# Mutating a minibinder against a winged helix-turn-helix protein

The target was a winged helix-turn-helix domain-containing protein from Hyphomicrobiales.

Target sequence: MAKSDTLFVTDGELASRLGLTLEQLKVALPAAEKSGFPIKDPSFADRRYWPACVAWLDRRYGLRGQGAGGPYVPDGKENWKD

Starting binder, the first reference: GIEEELEEKMKGLEPPEFLLFVFWFLLKRKKGGKISSKEELKKLFEILKDAFEKKFPDSEIKDYILKVATEYFEKFIQ

Every structure and outcome here reflects a computed prediction of the interface, not a laboratory measurement.

## Variant 1

The binder's mutations were F to M at position 23 (helix 2) and K to R at position 67 (helix 4). F23 had rested against target L18, while K67 had no steady partner. The pair appeared to improve predicted binding, and this variant became the reference.

M23 still met target L18, and R67 stayed unengaged. Binder P16 gained target A31, and binder L19 traded target V27 for L20 and Q24. Flexible methionine may have let the helix settle differently, although neither mutation was tested alone.

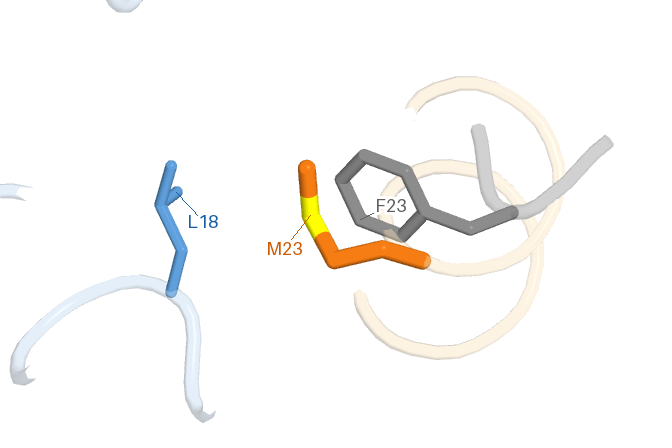
F to M at position 23 beside target L18, with the old side chain gray, the new one orange and target residues blue. Throughout, dashed lines are the polar contacts of just the one model drawn; some don't hold up in repeat predictions, and the text doesn't count them.

## Variant 2

Next came W to Y at position 24 (helix 2) and Y to K at position 64 (helix 4). W24 had lain among target L18, V54, L57, D58 and Y61, hydrogen bonding to D58; Y64 had covered target V27. Our calculations indicated that these mutations disfavored complex formation.

Y24 kept the hydrogen bond but exchanged target L18 and V54 for G62 and Y72, while K64 only grazed target V27. Both changes plausibly sacrificed hydrophobic burial.

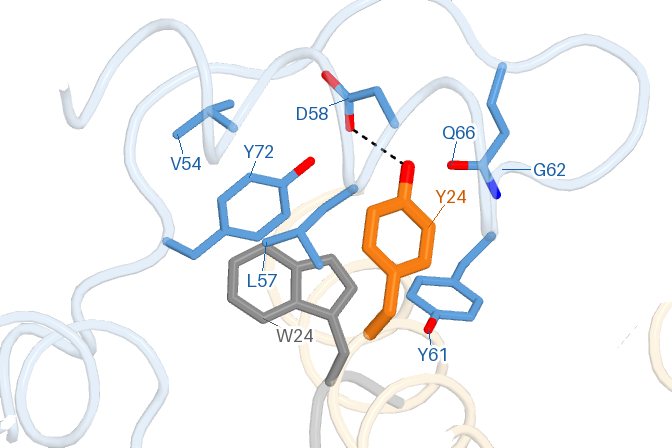
W to Y at position 24, with target V54, L57, D58 and Y61.

## Variant 3

Helix 2 received P to M at position 16 and W to N at position 24. P16 had touched target V27, A28 and A31, and W24 the patch around target L57. With these applied, predicted binding was greatly reduced.

No reliable binding arrangement emerged. Small, polar asparagine probably could not replace tryptophan's broad ring, though losing proline may also have mattered.

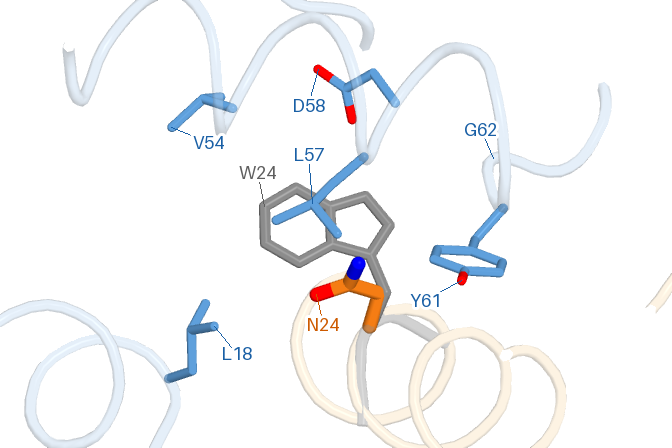
W to N at position 24, overlaid on the reference pose, with target L18, V54, L57, D58 and Y61.

## Variant 4

This variant combined L to V at position 20 with K to Y at position 28, both in helix 2. Binder L20 had contacted target A28 and Y61; K28 had formed a salt bridge with target D58 and also reached Q66 and G67. After these mutations, the binder showed a large loss in predicted affinity.

V20 kept the same partners, while Y28 lay against target Q66, G70 and P71. Losing the salt bridge was a likely cost.

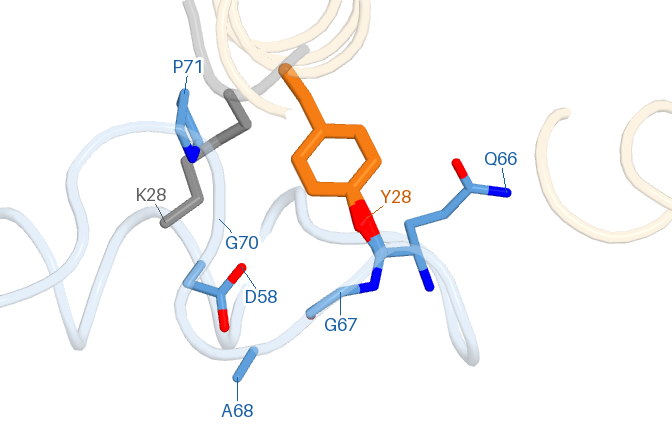
K to Y at position 28, with target D58, Q66, G70 and P71.

## Variant 5

The mutations were E to Q at position 5 (helix 1) and V to L at position 68 (helix 4). E5 had touched target R64, and V68 target Q24. Relative to the reference, they made a better predicted binder, which became the new reference.

Q5 added target L63 and a hydrogen bond to the target's R64 backbone. L68 reached target V27, and its backbone hydrogen bonded to target Q24. Either the neutral amide or leucine's longer reach could have helped.

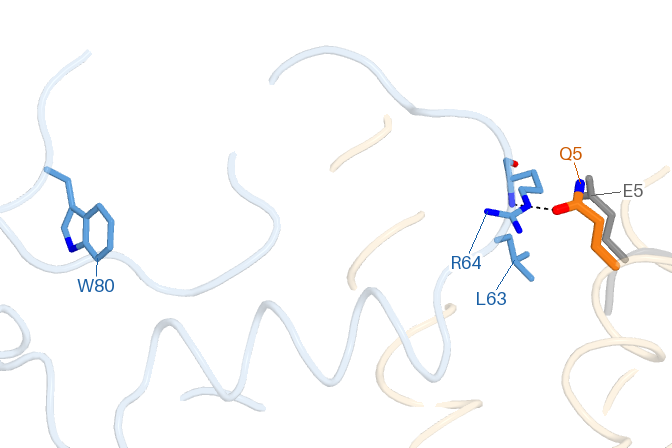
E to Q at position 5, with target L63 and R64.

## Variant 6

Helix 2 received L to I at position 19 and K to F at position 31. L19 had contacted target Q24, and K31 target Y72. The pair appeared to improve modelled binding and was carried into the reference.

I19 kept its partner, while F31 met both Y72 and N79 of the target. An aromatic ring may suit this loop surface better than a charged chain, though its contribution was not isolated.

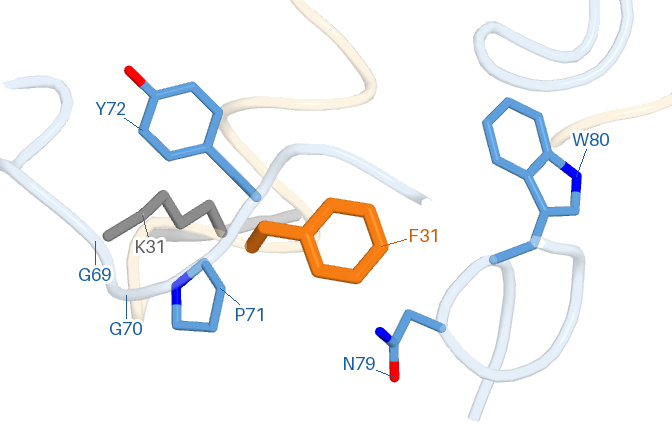
K to F at position 31, with target Y72, N79 and W80.

## Variant 7

Here Q to M at position 5 accompanied W to N at position 24. Q5 had engaged target L63 and the R64 backbone; W24 had contacted target V54, L57, D58, Y61 and Y72. Our calculations indicated that the pair strongly disfavored complex formation.

The binder could not be placed with confidence. This repeat of the earlier asparagine result cast suspicion on the loss of W24.

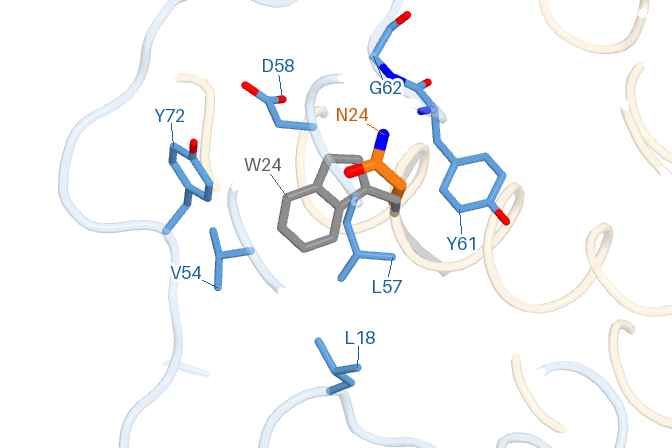
W to N at position 24, overlaid on the reference pose, with target V54, L57, D58, Y61 and Y72.

## Variant 8

The mutations were K to Y at position 9 (helix 1) and K to D at position 75 (helix 4). K9 had hydrogen bonded to the target backbone at R60 and G62 and leaned on L63; K75 had no lasting contact. With both applied, binding was predicted to be sharply reduced.

Y9 merely brushed target Y61, and binder Y72 lost its hydrogen bond to the target's L18 backbone. A rigid ring probably could not reproduce lysine's reach to backbone carbonyls.

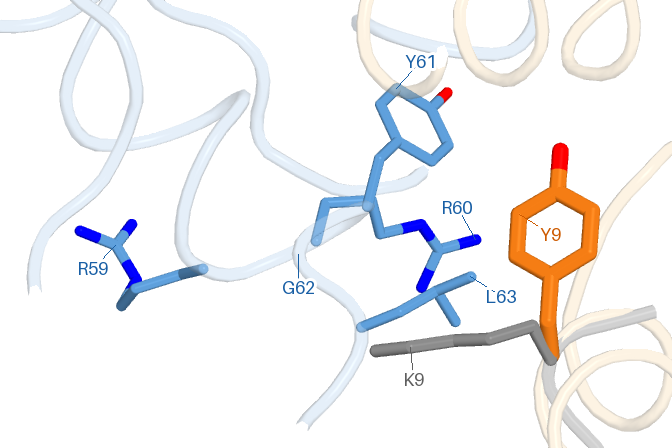
K to Y at position 9, with target R60, Y61, G62 and L63.

## Variant 9

This variant paired E to D at position 17 (helix 2) with L to F at position 68. E17 had formed a salt bridge with target R60 and a hydrogen bond with Y61; L68 had touched target E23, Q24 and V27. Afterward, the binder showed a loss in computed affinity.

Both new residues kept those partners, but hydrogen bonds from binder G12 to target R60 and binder Y64 to target E23 disappeared. The size changes may have disturbed neighboring geometry.

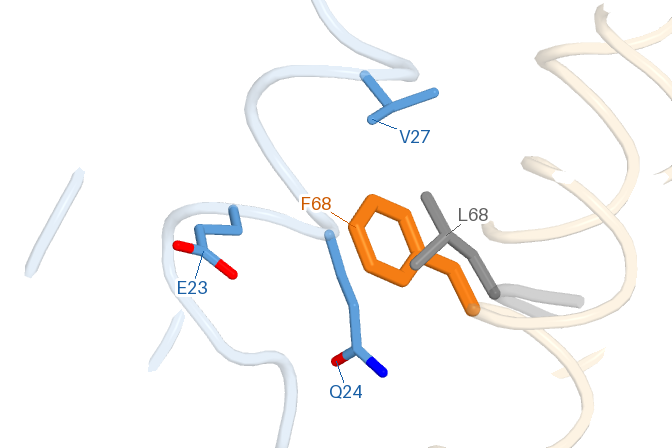
L to F at position 68, with target E23, Q24 and V27.

## Variant 10

Next were Q to W at position 5 and F to W at position 21 (helix 2). Q5 had engaged target L63 and R64, and F21 target Y61 and L63. Relative to the reference, these made a much poorer predicted binder.

The binder shifted on the target. W5 reached target P71 but lacked the backbone hydrogen bond, and binder W21 and K9 both lost target L63. The added bulk probably did not fit around this loop.

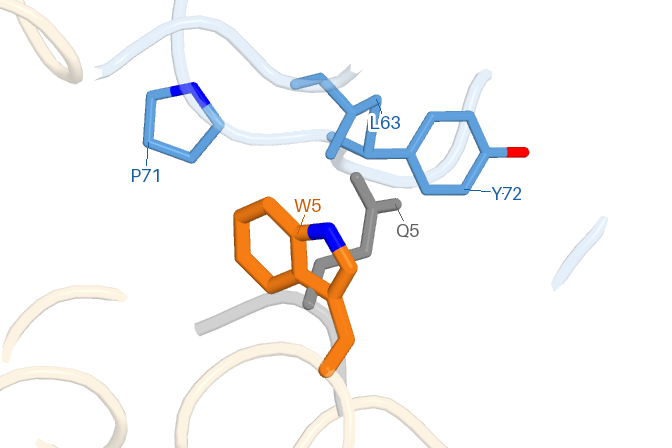
Q to W at position 5, with the old binder overlaid on the new pose beside target L63, P71 and Y72.

## Variant 11

E to D at position 17 was now joined by K to R at position 30 (helix 2). E17 had engaged target R60 and Y61, while K30 had rested on target W80. The pair appeared to impair predicted binding severely.

D17 kept its partners, but R30 made no steady contact, and binder G12 again lost its bond to target R60. Preserving charge was apparently insufficient when side-chain shape changed.

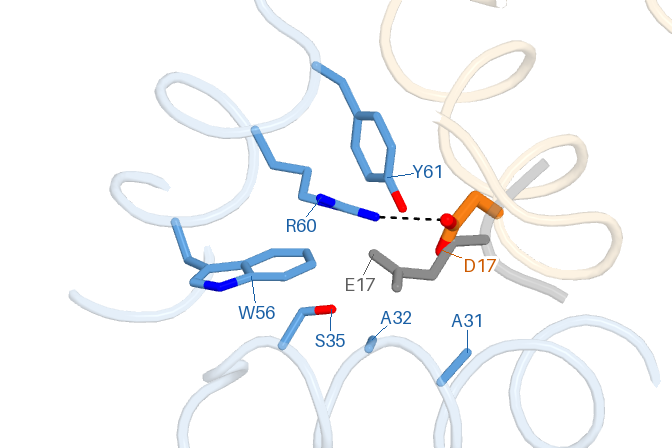
E to D at position 17, with target W56, R60 and Y61.

## Variant 12

This variant combined E to D at position 17 with K to D at position 28. The old residues had formed salt bridges with target R60 and D58, respectively. Our calculations indicated that the mutations heavily disfavored complex formation.

D17 retained its bridge, but D28 only skimmed target L63 and Q66, and binder W24 lost its hydrogen bond to target D58. An acid at position 28 probably replaced attraction with repulsion.

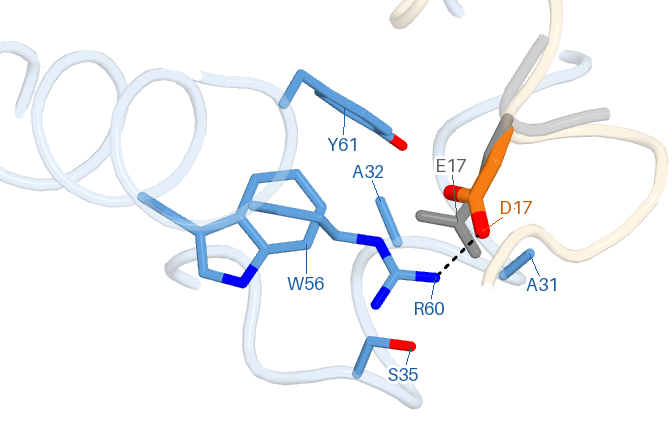
E to D at position 17, near target S35, R60 and Y61.

## Variant 13

The mutations were L to E at position 13, in the loop after helix 1, and K to R at position 28. L13 had lain against target Y61, and K28 had paired with target D58. With these applied, expected binding was greatly reduced.

No dependable pose was found. Because arginine preserved the positive charge, putting glutamate at a hydrophobic contact seemed the likelier cause, but arginine could not be cleared.

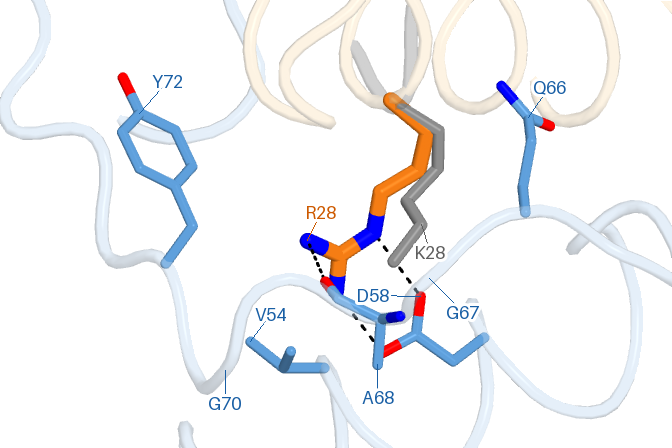
K to R at position 28, with target D58, Q66 and G67.

## Variant 14

Here L to M at position 13 accompanied W to Y at position 24. L13 had touched target Y61, and W24 the patch around target L57 and D58. After these mutations, the binder showed a loss in predicted affinity.

M13 kept its contact. Y24 still hydrogen bonded to target D58 but lost V54 and Y72, and binder K28 lost its salt bridge. Tyrosine again seemed only a partial substitute for tryptophan.

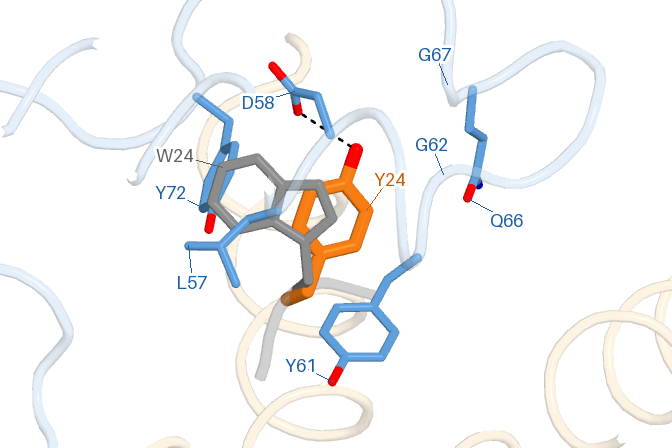
W to Y at position 24, with target L57, D58, Y61 and G62.

## Variant 15

This variant carried P to M at position 16 and K to Y at position 30. P16 had contacted target A28, and K30 target W80. Relative to the reference, the result was a far poorer predicted binder.

The complex was too uncertain for contacts to explain why. Both variants with M16 had ended this way, suggesting that proline helped shape the start of helix 2.

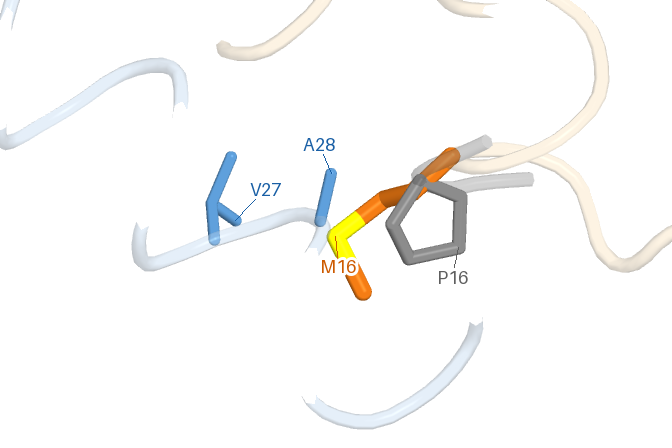
P to M at position 16, overlaid on the reference pose, with target V27 and A28.

## Variant 16

Helix 2 received L to M at position 27 and F to G at position 31. L27 had touched target W80, and F31 target Y72 and N79. The pair appeared to impair modelled binding.

M27 instead met target L18, P71 and Y72, while G31 made only glancing contact. Glycine removed the aromatic surface and may also have loosened the helix.

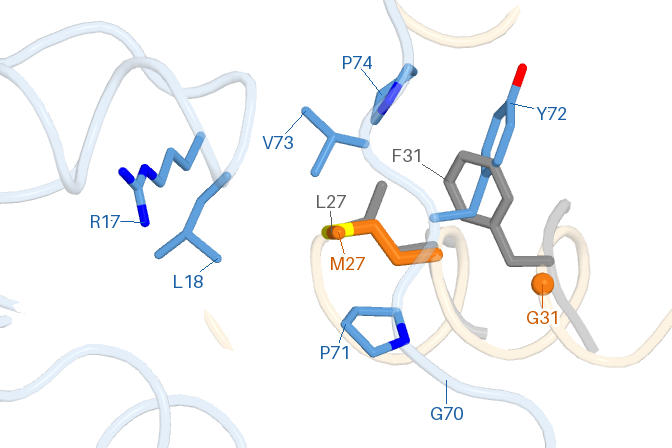
L to M at position 27 and F to G at position 31, with target L18, P71 and Y72.

## Variant 17

The mutations were L to F at position 20 and E to Q at position 71 (helix 4). Binder L20 had contacted target A28 and Y61, and E71 had grazed target Q24. Our calculations indicated that the pair was roughly neutral toward complex formation, so the reference stayed.

Q71 remained peripheral, while F20 additionally reached target L20, L25, L29, A32 and L57. The site evidently had room for a ring, but the contacts did not explain why no gain followed.

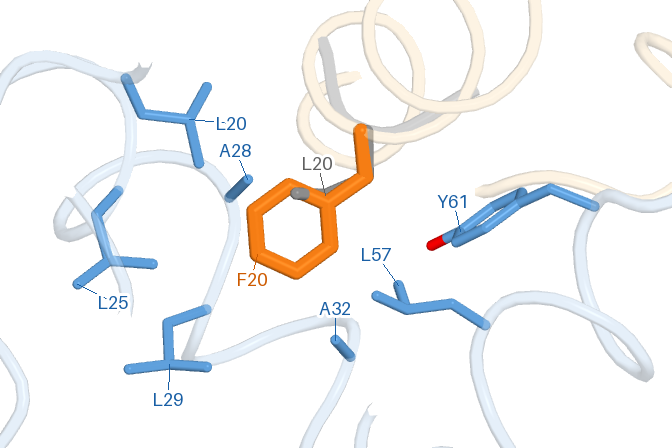
L to F at position 20, with target L20, L25, A28, L29, A32, L57 and Y61.

## Variant 18

L to E at position 13 was combined with E to D at position 17. Both old residues had contacted target Y61, and E17 also target R60. After these mutations, the binder showed a large loss in predicted affinity.

As in the other variant with E13, no trustworthy pose emerged. This was consistent with position 13 needing a nonpolar side chain, although D17 may have contributed.

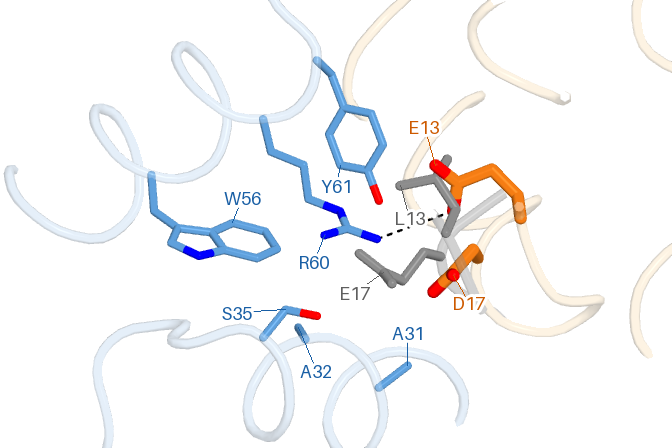
E to D at position 17 and L to E at position 13, with target R60 and Y61.

## The best design and what the target wants

Variant 6 was the best design overall and was predicted to bind far better than the start. It carried the mutations of variants 1, 5 and 6, giving the binder Q5, I19, M23, F31, R67 and L68.

Final sequence: GIEEQLEEKMKGLEPPEFILFVMWFLLKRKFGGKISSKEELKKLFEILKDAFEKKFPDSEIKDYILRLATEYFEKFIQ

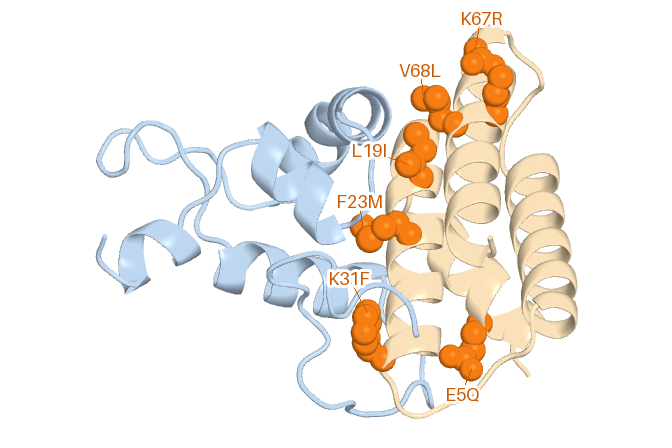
The final complex, with the target pale blue, the binder pale orange and side chains that differ from the start as orange spheres.

Because mutations came in pairs, preferences at single positions remain inferences. The predictions favored a hydrophobic face on binder helix 2, centered on a W24 that both covered target V54, L57 and Y61 and hydrogen bonded to D58. Around it, they favored binder L13 and F21 against target Y61, proline at 16, leucine or phenylalanine at 20, methionine at 23 and phenylalanine at 31. Binder L27 and K30 lay against target W80, and binder L68 against target Q24 and V27.

The favored polar contacts were salt bridges from binder E17 to target R60 and binder K28 to target D58, plus hydrogen bonds from binder Q5 and K9 to the target backbone. The predictions argued against shrinking binder residues 17, 24 or 31, replacing P16 or K30, placing an acid at 13, removing the positive charge at 28, or introducing bulkier rings at 5, 9 or 21.